A binder for this site on the Nitrosopumilus output domain-containing protein of Candidatus Marsarchaeota group 2 has to cover a largely nonpolar, helical surface while accommodating the polar groups around it. The site mixes aliphatic and aromatic side chains with glycines, which leave the backbone accessible, and a few charged residues.

The target sequence is: MVLPLSEREAEIADCVDKVLTEVLGEFAKRAIMITMNEKGITPSDIVNQPDRFMDGLRSVFGSGAGVLEKAFIFEVCKRFRVDTRSVANLSFADLVKRMRNHSEG

The starting binder is a nanobody of 121 residues: QVQLVESGGGLVQAGGSLRLSCAASGFTFSIVLAHWYRQAPGKEREWVAAIFARTGLTHYADSVKGRFTISRDNAKNTVYLQMNSLKPEDTAVYYCNVLVVDRDGRLHHYWGQGTQVTVSS

Predicted starting complex, target first:
Amino acid sequence: MVLPLSEREAEIADCVDKVLTEVLGEFAKRAIMITMNEKGITPSDIVNQPDRFMDGLRSVFGSGAGVLEKAFIFEVCKRFRVDTRSVANLSFADLVKRMRNHSEG
Amino acid sequence: QVQLVESGGGLVQAGGSLRLSCAASGFTFSIVLAHWYRQAPGKEREWVAAIFARTGLTHYADSVKGRFTISRDNAKNTVYLQMNSLKPEDTAVYYCNVLVVDRDGRLHHYWGQGTQVTVSS
Repeated sequence: MVLPLSEREAEIADCVDKVLTEVLGEFAKRAIMITMNEKGITPSDIVNQPDRFMDGLRSVFGSGAGVLEKAFIFEVCKRFRVDTRSVANLSFADLVKRMRNHSEG
Repeated sequence: QVQLVESGGGLVQAGGSLRLSCAASGFTFSIVLAHWYRQAPGKEREWVAAIFARTGLTHYADSVKGRFTISRDNAKNTVYLQMNSLKPEDTAVYYCNVLVVDRDGRLHHYWGQGTQVTVSS
């Protein structure tokens, strides 16, 4: 079951948005995204430059970004029906790159 | 003026327990994220644990997993660290750090002054 690239990207971005809303609530999520935008980091970076996006979250949350990273990975695996054990050693950025390269699965 | 006050530190025998508290006051907005850090003499400050206040989702450094539990009481703006099975290597000054969002949507980090934990063998 392989979605077109644009649909996979939209689903990944939705997973991240869902996690941010659940963990932070709408008000705090908006504040975080504004702060990241002031650093030139936008929602499109979730899929286009996931390392840069995660660095932005680390600059805001410090080590607490690890909570979010684990949750993002879990939500993406759930959405795409990927066994979390098969990606246990991947960062979120690595997972995004893998999911964008649909031939890898 | 926002203030964080850590308490609960002290001297304890190896294998013992302590509960640290970090009480936040002086603001009208809620904690978004809280951390505990520690710094042993001659070492860099190291991260210990984190909790997102809304959901209670947590993350721990490998060195403390299974022994330490971070928690919070949102009504009291207080964060806790329950430390069990303490070891001499847990000896450090423990600091809390909080991230808050103010009414204008601005982010603020605050640090406490620290509380000493000493674990004797």

Numbering runs sequentially along each chain, without an antibody scheme. At the outset, the binder's CDR1 loop meets target F61, S63 and G64, CDR2 spans the region from target V23 to V67, and CDR3 reaches from target F27 to F61. All structures and effects on binding described here are computed rather than measured. Each mutant is made from the baseline, meaning the best design so far.

## Mutant 1

Incorporating V32A, A50F, V101F and L107N is predicted to reduce affinity. The nanobody docks differently. Its residue 101 leaves target F27, A28 and A31 for the patch around target F61, while the new F50 takes over the vacated surface. Binder residue 107 moves from target I32 and T35 to V23. The two added rings may favor another orientation, though no single mutation can be blamed.

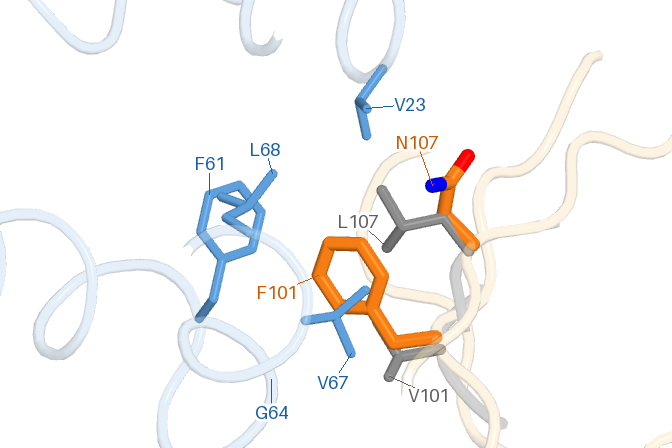
V101F and L107N near target V23, F61 and V67, with the old binder laid onto the new pose, old side chains gray, new ones orange and target residues blue. The close-ups each come from a single predicted structure, whose polar contacts are dashed; only those that persist from model to model count as bonds in the text.

## Mutant 2

The L33Q, F52L variant, built from the same baseline, is predicted to be a far weaker binder. Binder L33 and F52 normally share target F61 and G64, with the ring also reaching V23, L24, V67 and L68. No reliable pose emerges, but a polar amide beside a smaller side chain plausibly suits this oily patch poorly.

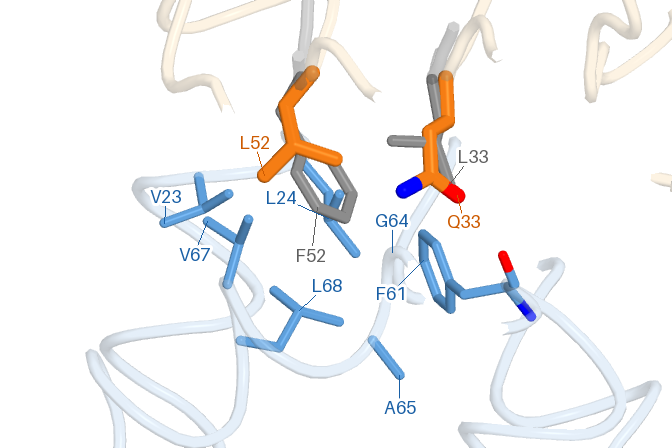
F52L and L33Q with target V23, L24, F61, G64 and V67.

## Mutant 3

With R54M and L57P in CDR2, modelled binding worsens sharply. In the baseline, R54 hydrogen-bonds to the backbone of target E22, and L57 rests on target V67. The mutant cannot be placed with confidence. Methionine cannot donate that bond and proline may distort the loop, so either could contribute.

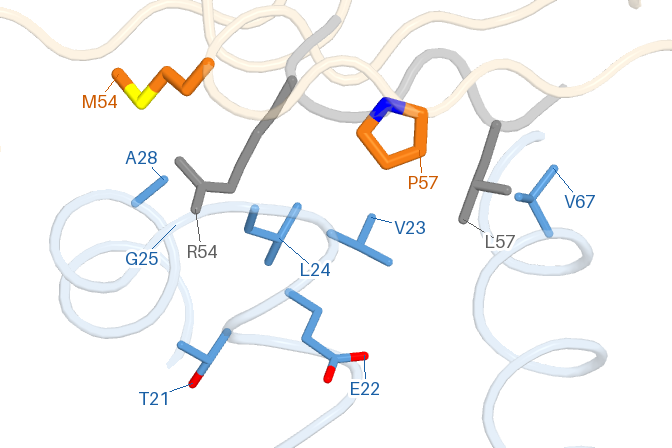
R54M and L57P with target E22, V23, L24 and V67.

## Mutant 4

In this model, F52H, L57V, L99E and G105A appear to leave the nanobody much worse at binding. Its docking becomes uncertain. Binder F52 and L99 both lie against target F61 in the baseline, so polar histidine and charged glutamate would probably be costly to bury there. Valine also shortens the binder's reach toward target V67.

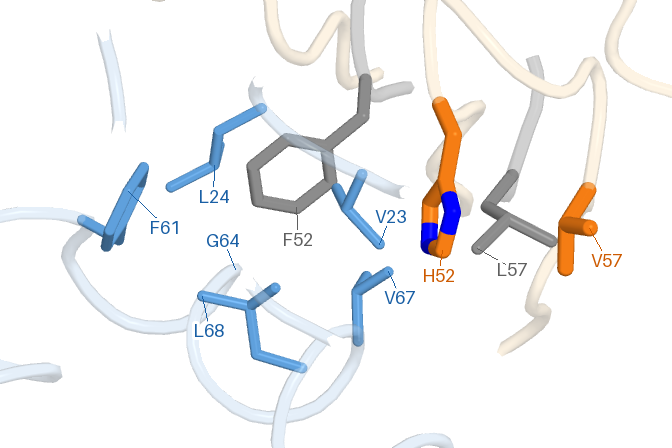
F52H and L57V with target V23, F61, V67 and L68.

## Mutant 5

Incorporating F52M and G105Y is expected to boost affinity. In CDR3, G105 only grazes target F27 and A31, whereas tyrosine lies against F27, R30, A31 and I34 and hydrogen-bonds to R30. In CDR2, flexible M52 keeps target V23, F61, V67 and L68 but gives up L24 and G64. The surface newly covered by tyrosine is a plausible source of the gain, although the effects are not separated. Both mutations enter the baseline.

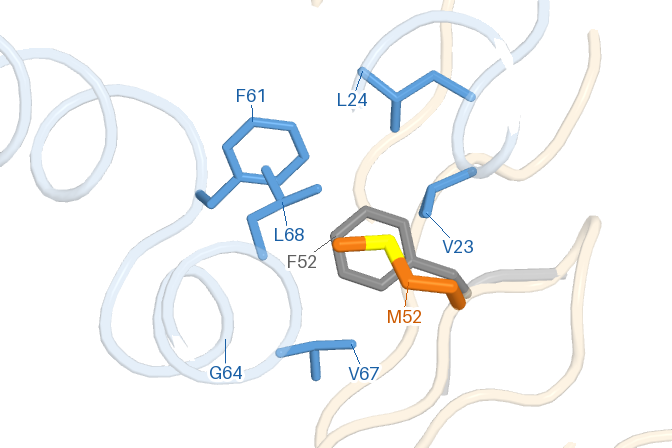
F52M with target V23, L24, F61, G64, V67 and L68.

## Mutant 6

Built from this new baseline, the L33I, H59D variant is the stronger predicted binder. Binder H59 rests against target G66, V67 and K70, while aspartate forms a salt bridge with K70. Binder I33 retains leucine's contacts with target F61 and G64. Charge pairing may explain the gain, even though framework K65 now sits near the like-charged target lysine and binder M52 loses target F61 and L68. Both mutations are carried forward.

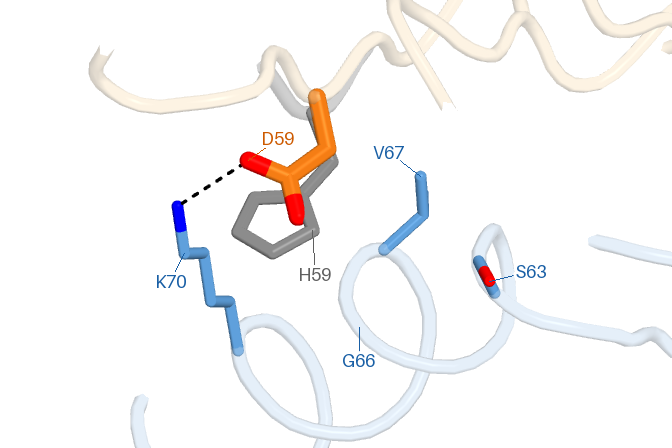
H59D with target S63, G66, V67 and K70.

## Mutant 7

For R54L, L57G, Y105S and H109Q together, computed binding worsens greatly. Binder positions 54, 105 and 109 lose their hydrogen bonds to the target's E22 backbone, R30 and V60 backbone, respectively. Glycine scarcely reaches target V67, and serine covers only target F27 and A31. The penalty probably reflects these accumulated losses.

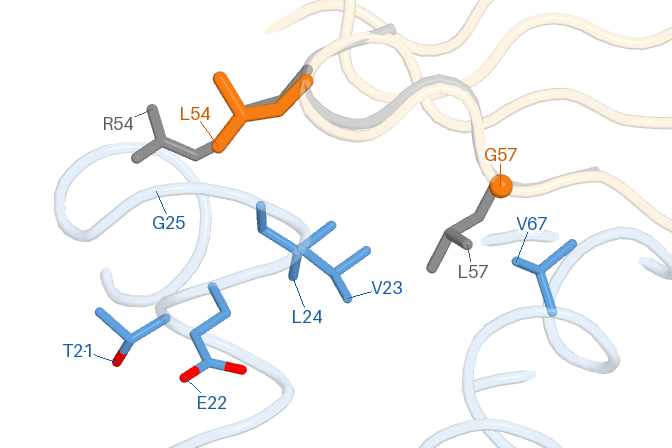
R54L and L57G with target E22, V23, L24 and V67.

## Mutant 8

In this model, I33V, T55S, L99P and L107F appear to make a far poorer binder. V33 loses target G64, and P99 loses target F61 while only brushing V60. F107 trades target T35 for V60, and S55 still meets target V23. Thinner packing around target F61 is a likely cost, perhaps compounded by proline's constraint on CDR3.

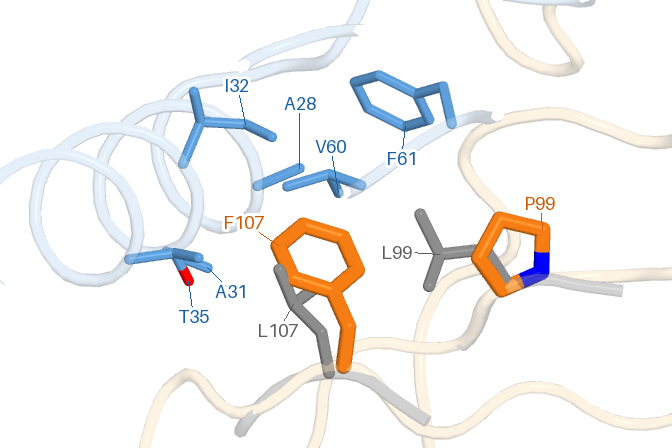
L107F and L99P with target A31, I32, T35, V60 and F61.

## Mutant 9

Incorporating D59H and Y105G, which restore two starting residues, is predicted to reduce affinity. Histidine touches target K70 without the salt bridge, and glycine gives up tyrosine's packing and its bond to target R30. Binder K65 is no longer close to target K70, but any relief from repulsion seems insufficient to compensate.

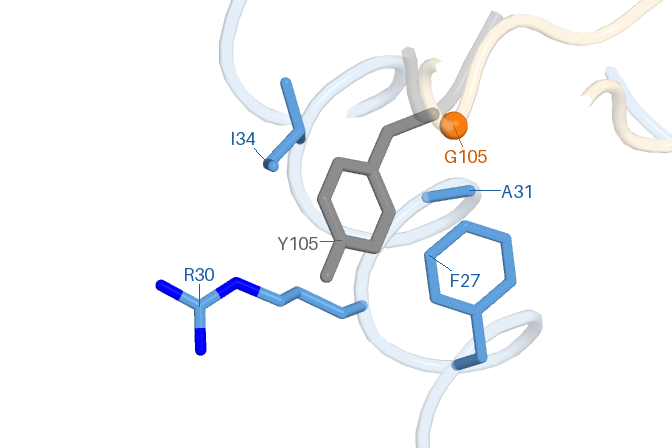
Y105G with target F27, R30, A31 and I34.

## Mutant 10

The I33F, T55I variant is expected to bind more weakly than the baseline. F33 keeps target F61 and G64 and adds V67, while I55 stays on target V23. Neighboring binder V32 loses target F61, which hints that the ring crowds CDR1, but the contacts do not clearly explain the decline.

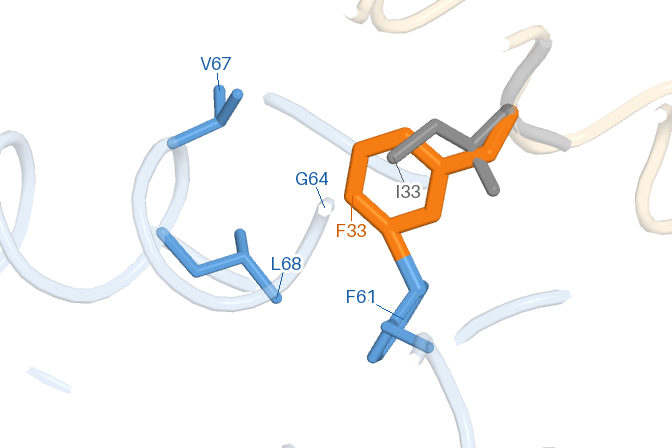
I33F with target F61, G64, V67 and L68.

## Mutant 11

With Y105F and L107Y in CDR3, predicted binding worsens. F105 preserves the ring's packing but lacks the hydroxyl and the bond to target R30. Y107 leaves target T35, reaches V60 and F61, and hydrogen-bonds to the A28 backbone. The lost bond or the added bulk may outweigh these new contacts.

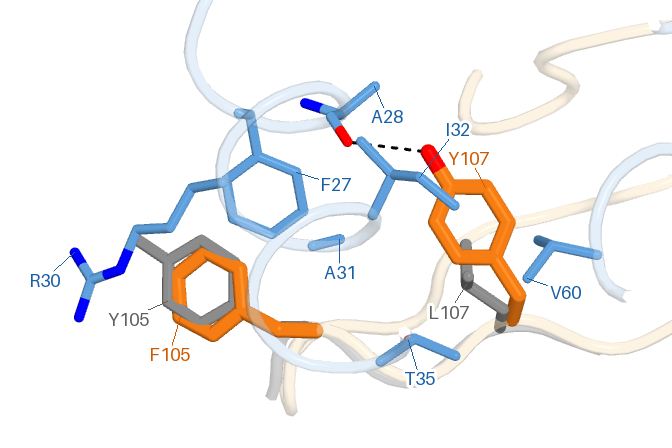
L107Y and Y105F with target F27, A28, R30, T35 and V60.

## Mutant 12

In this model, I33A, D59H, R103E and Y105F appear to weaken binding severely. A33 no longer reaches target G64, H59 forfeits the salt bridge to target K70, and F105 cannot bond to target R30. Binder residue 103 only skims target F27 with either charge, so the other three mutations are likelier causes.

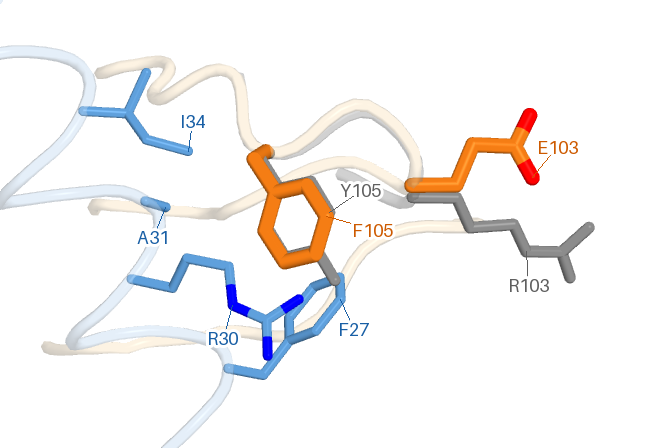
Y105F and R103E with target F27, R30, A31 and I34.

## Mutant 13

Incorporating L57A, L99I, Y105L and L107R is predicted to reduce affinity greatly. There is no dependable structure to inspect. Judging from the baseline, alanine would withdraw from target V67, leucine would remove the ring and hydroxyl beside target R30, and arginine would bring charge to nonpolar target A31 and I32.

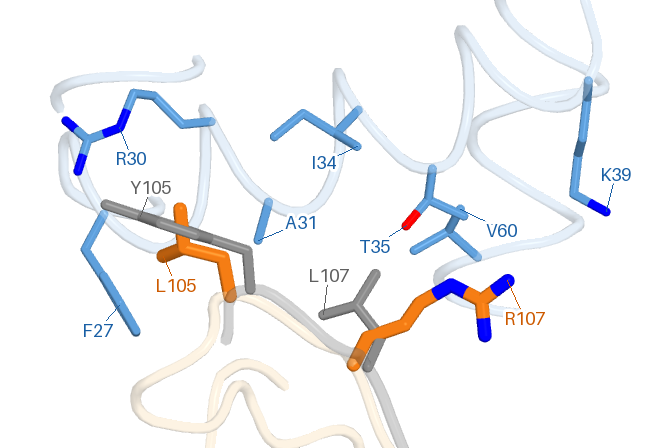
Y105L and L107R with target F27, R30, A31, I34 and T35.

## Mutant 14

The H35V, D59S, D102G, R103N variant is a much weaker binder by prediction. V35 loses histidine's hydrogen bond to the target F61 backbone, and S59 touches target V67 without pairing with K70. Binder residues 102 and 103 remain marginal to the interface. The two lost polar interactions offer the simplest explanation, though glycine might also loosen CDR3.

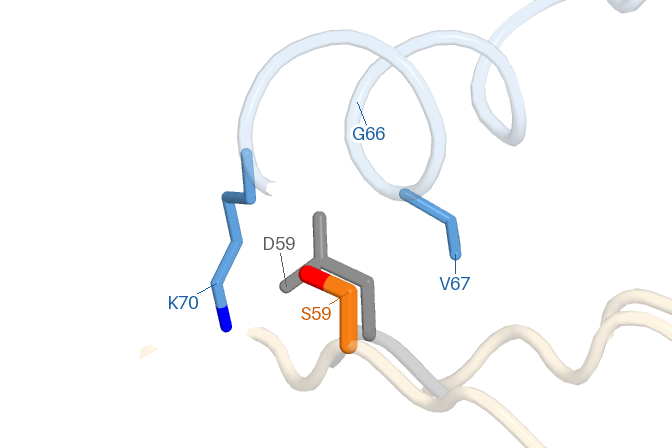
D59S with target G66, V67 and K70.

## Mutant 15

For I33L, L57V, L99T and Y105F, modelled binding falls steeply. The changes look mild, yet no trustworthy pose results. Threonine would put a short, polar side chain where binder L99 covers target V60 and F61. Valine has less reach toward target V67, and phenylalanine cannot keep the bond to target R30. Such losses may add up.

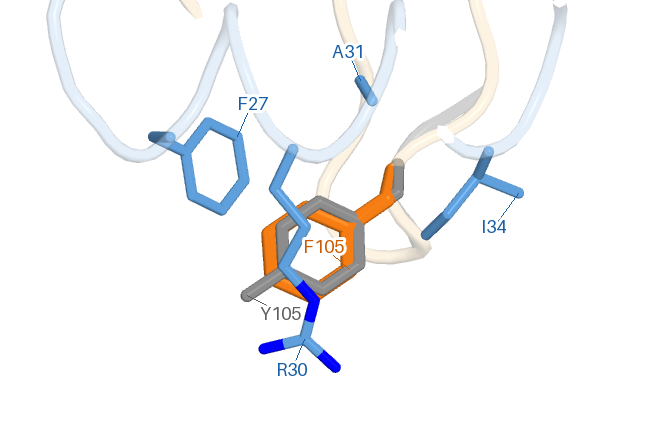
Y105F with target F27, R30, A31 and I34.

## Mutant 16

In this model, T55I and D59T appear to leave binding about the same. I55 stays against target V23, while T59 replaces the salt bridge with a hydrogen bond to target K70 and also touches V67. A neutral partner for that lysine may therefore suffice, unless isoleucine masks a loss. Neither mutation is adopted.

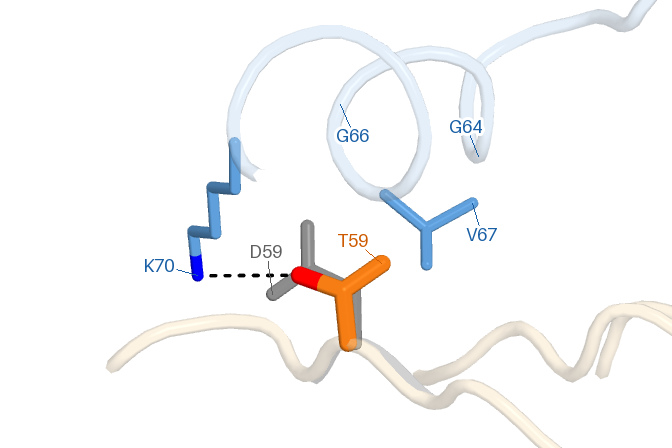
D59T with target G64, G66, V67 and K70.

## Mutant 17

Incorporating R54L and L99R is expected to cut affinity sharply. L54 retains only target L24 and loses the bond to the E22 backbone. R99 bonds to the target V60 backbone, but binder H109 loses its own bond there. The exchange also places a charge against target F61, probably at a cost in desolvation.

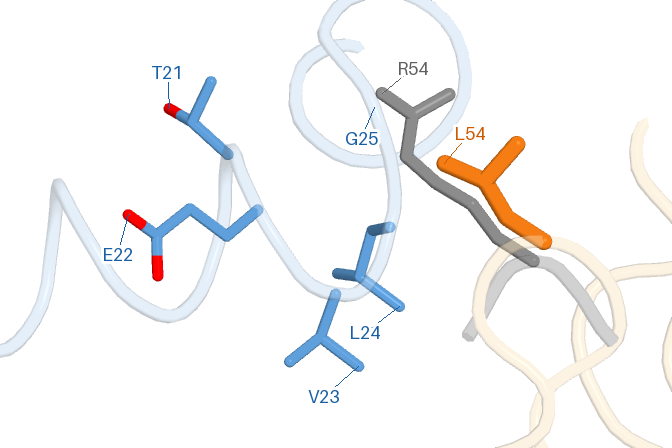
R54L with target E22, V23, L24 and G25.

## Mutant 18

Built from the baseline, the F29S, T55V, R103E, H108S variant is predicted to be the stronger binder. Valine replaces threonine's hydroxyl with a methyl group, which may better suit target V23. Binder residue 103 still only grazes target F27, and binder residues 29 and 108 make no consistent contact before or after. The contacts thus leave the gain unexplained. All four mutations join the baseline.

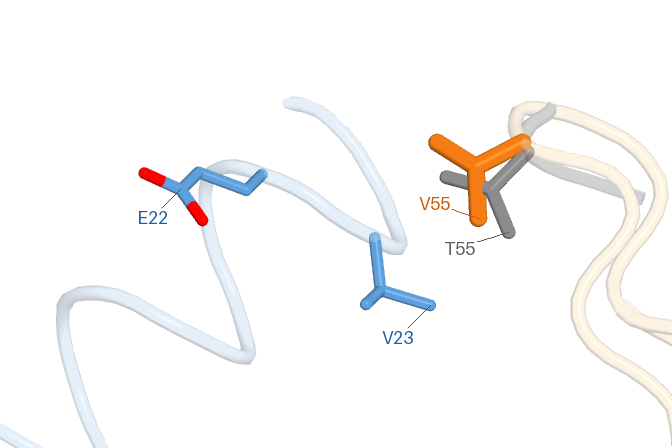
T55V with target E22 and V23.

## Mutant 19

With L57Y, L99I, D102E and H109A, computed binding worsens. Y57 shifts from target V67 to V23 and A71, I99 loses target V60, and A109 gives up both the bond to the target V60 backbone and the contact with F61. Framework Y37 also loses its hydrogen bonds to target S63, while binder E102 stays peripheral. A looser hold on this stretch of the target probably contributes, and the baseline stands.

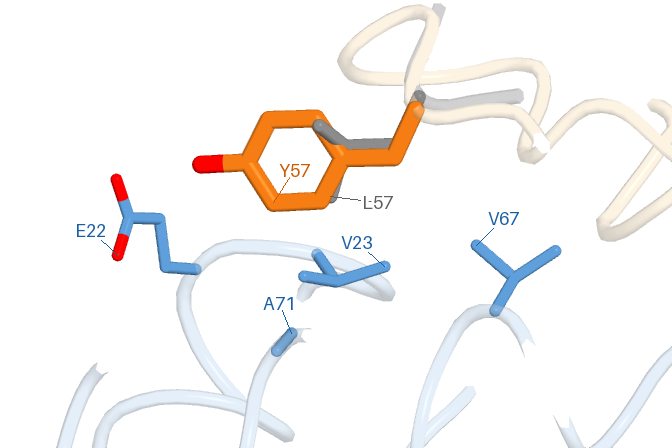
L57Y with target E22, V23, V67 and A71.

## The resulting design

The best design overall is mutant 18, which is predicted to bind far better than the starting nanobody and has a confidently modelled interface. It carries F29S, L33I, F52M, T55V, H59D, R103E, G105Y and H108S.

Its sequence is: QVQLVESGGGLVQAGGSLRLSCAASGFTSSIVIAHWYRQAPGKEREWVAAIMARVGLTDYADSVKGRFTISRDNAKNTVYLQMNSLKPEDTAVYYCNVLVVDEDYRLSHYWGQGTQVTVSS

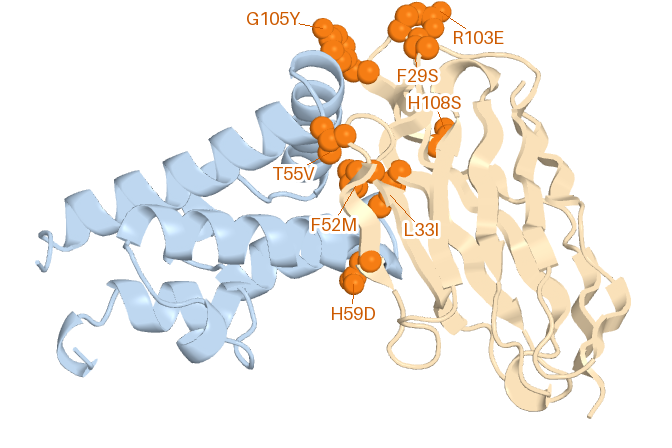
The whole final complex, with the target pale blue, the binder pale orange and side chains that differ from the start as orange spheres.

The predictions favor a nonpolar center built from medium-sized side chains. Binder V32, I33 and L99 cover target F61; binder M52, V55 and L57 cover target V23 and V67; and binder L107 lies on target A31, I32 and T35. At binder position 105 they favor tyrosine, which both spreads over the target helix from F27 to I34 and hydrogen-bonds to R30.

Around this center, they favor well-placed polar partners. Binder H35, R54 and H109 bond to the target backbone at F61, E22 and V60, respectively, and framework Y37 engages target S63. Binder position 59 is best served by a partner for target K70, either aspartate or possibly threonine.

Because the mutations come in groups, each positional preference remains an inference. With that limit, the predictions argue against charge, polarity or proline at binder position 99, polar residues at 33 and 52, shortening L57, and removing the hydrogen-bonding side chains. They also give no support to extra bulk for its own sake: mutants with new aromatic rings at binder positions 33, 57, 101 or 107 all have weaker predicted binding, even where the ring finds new contacts.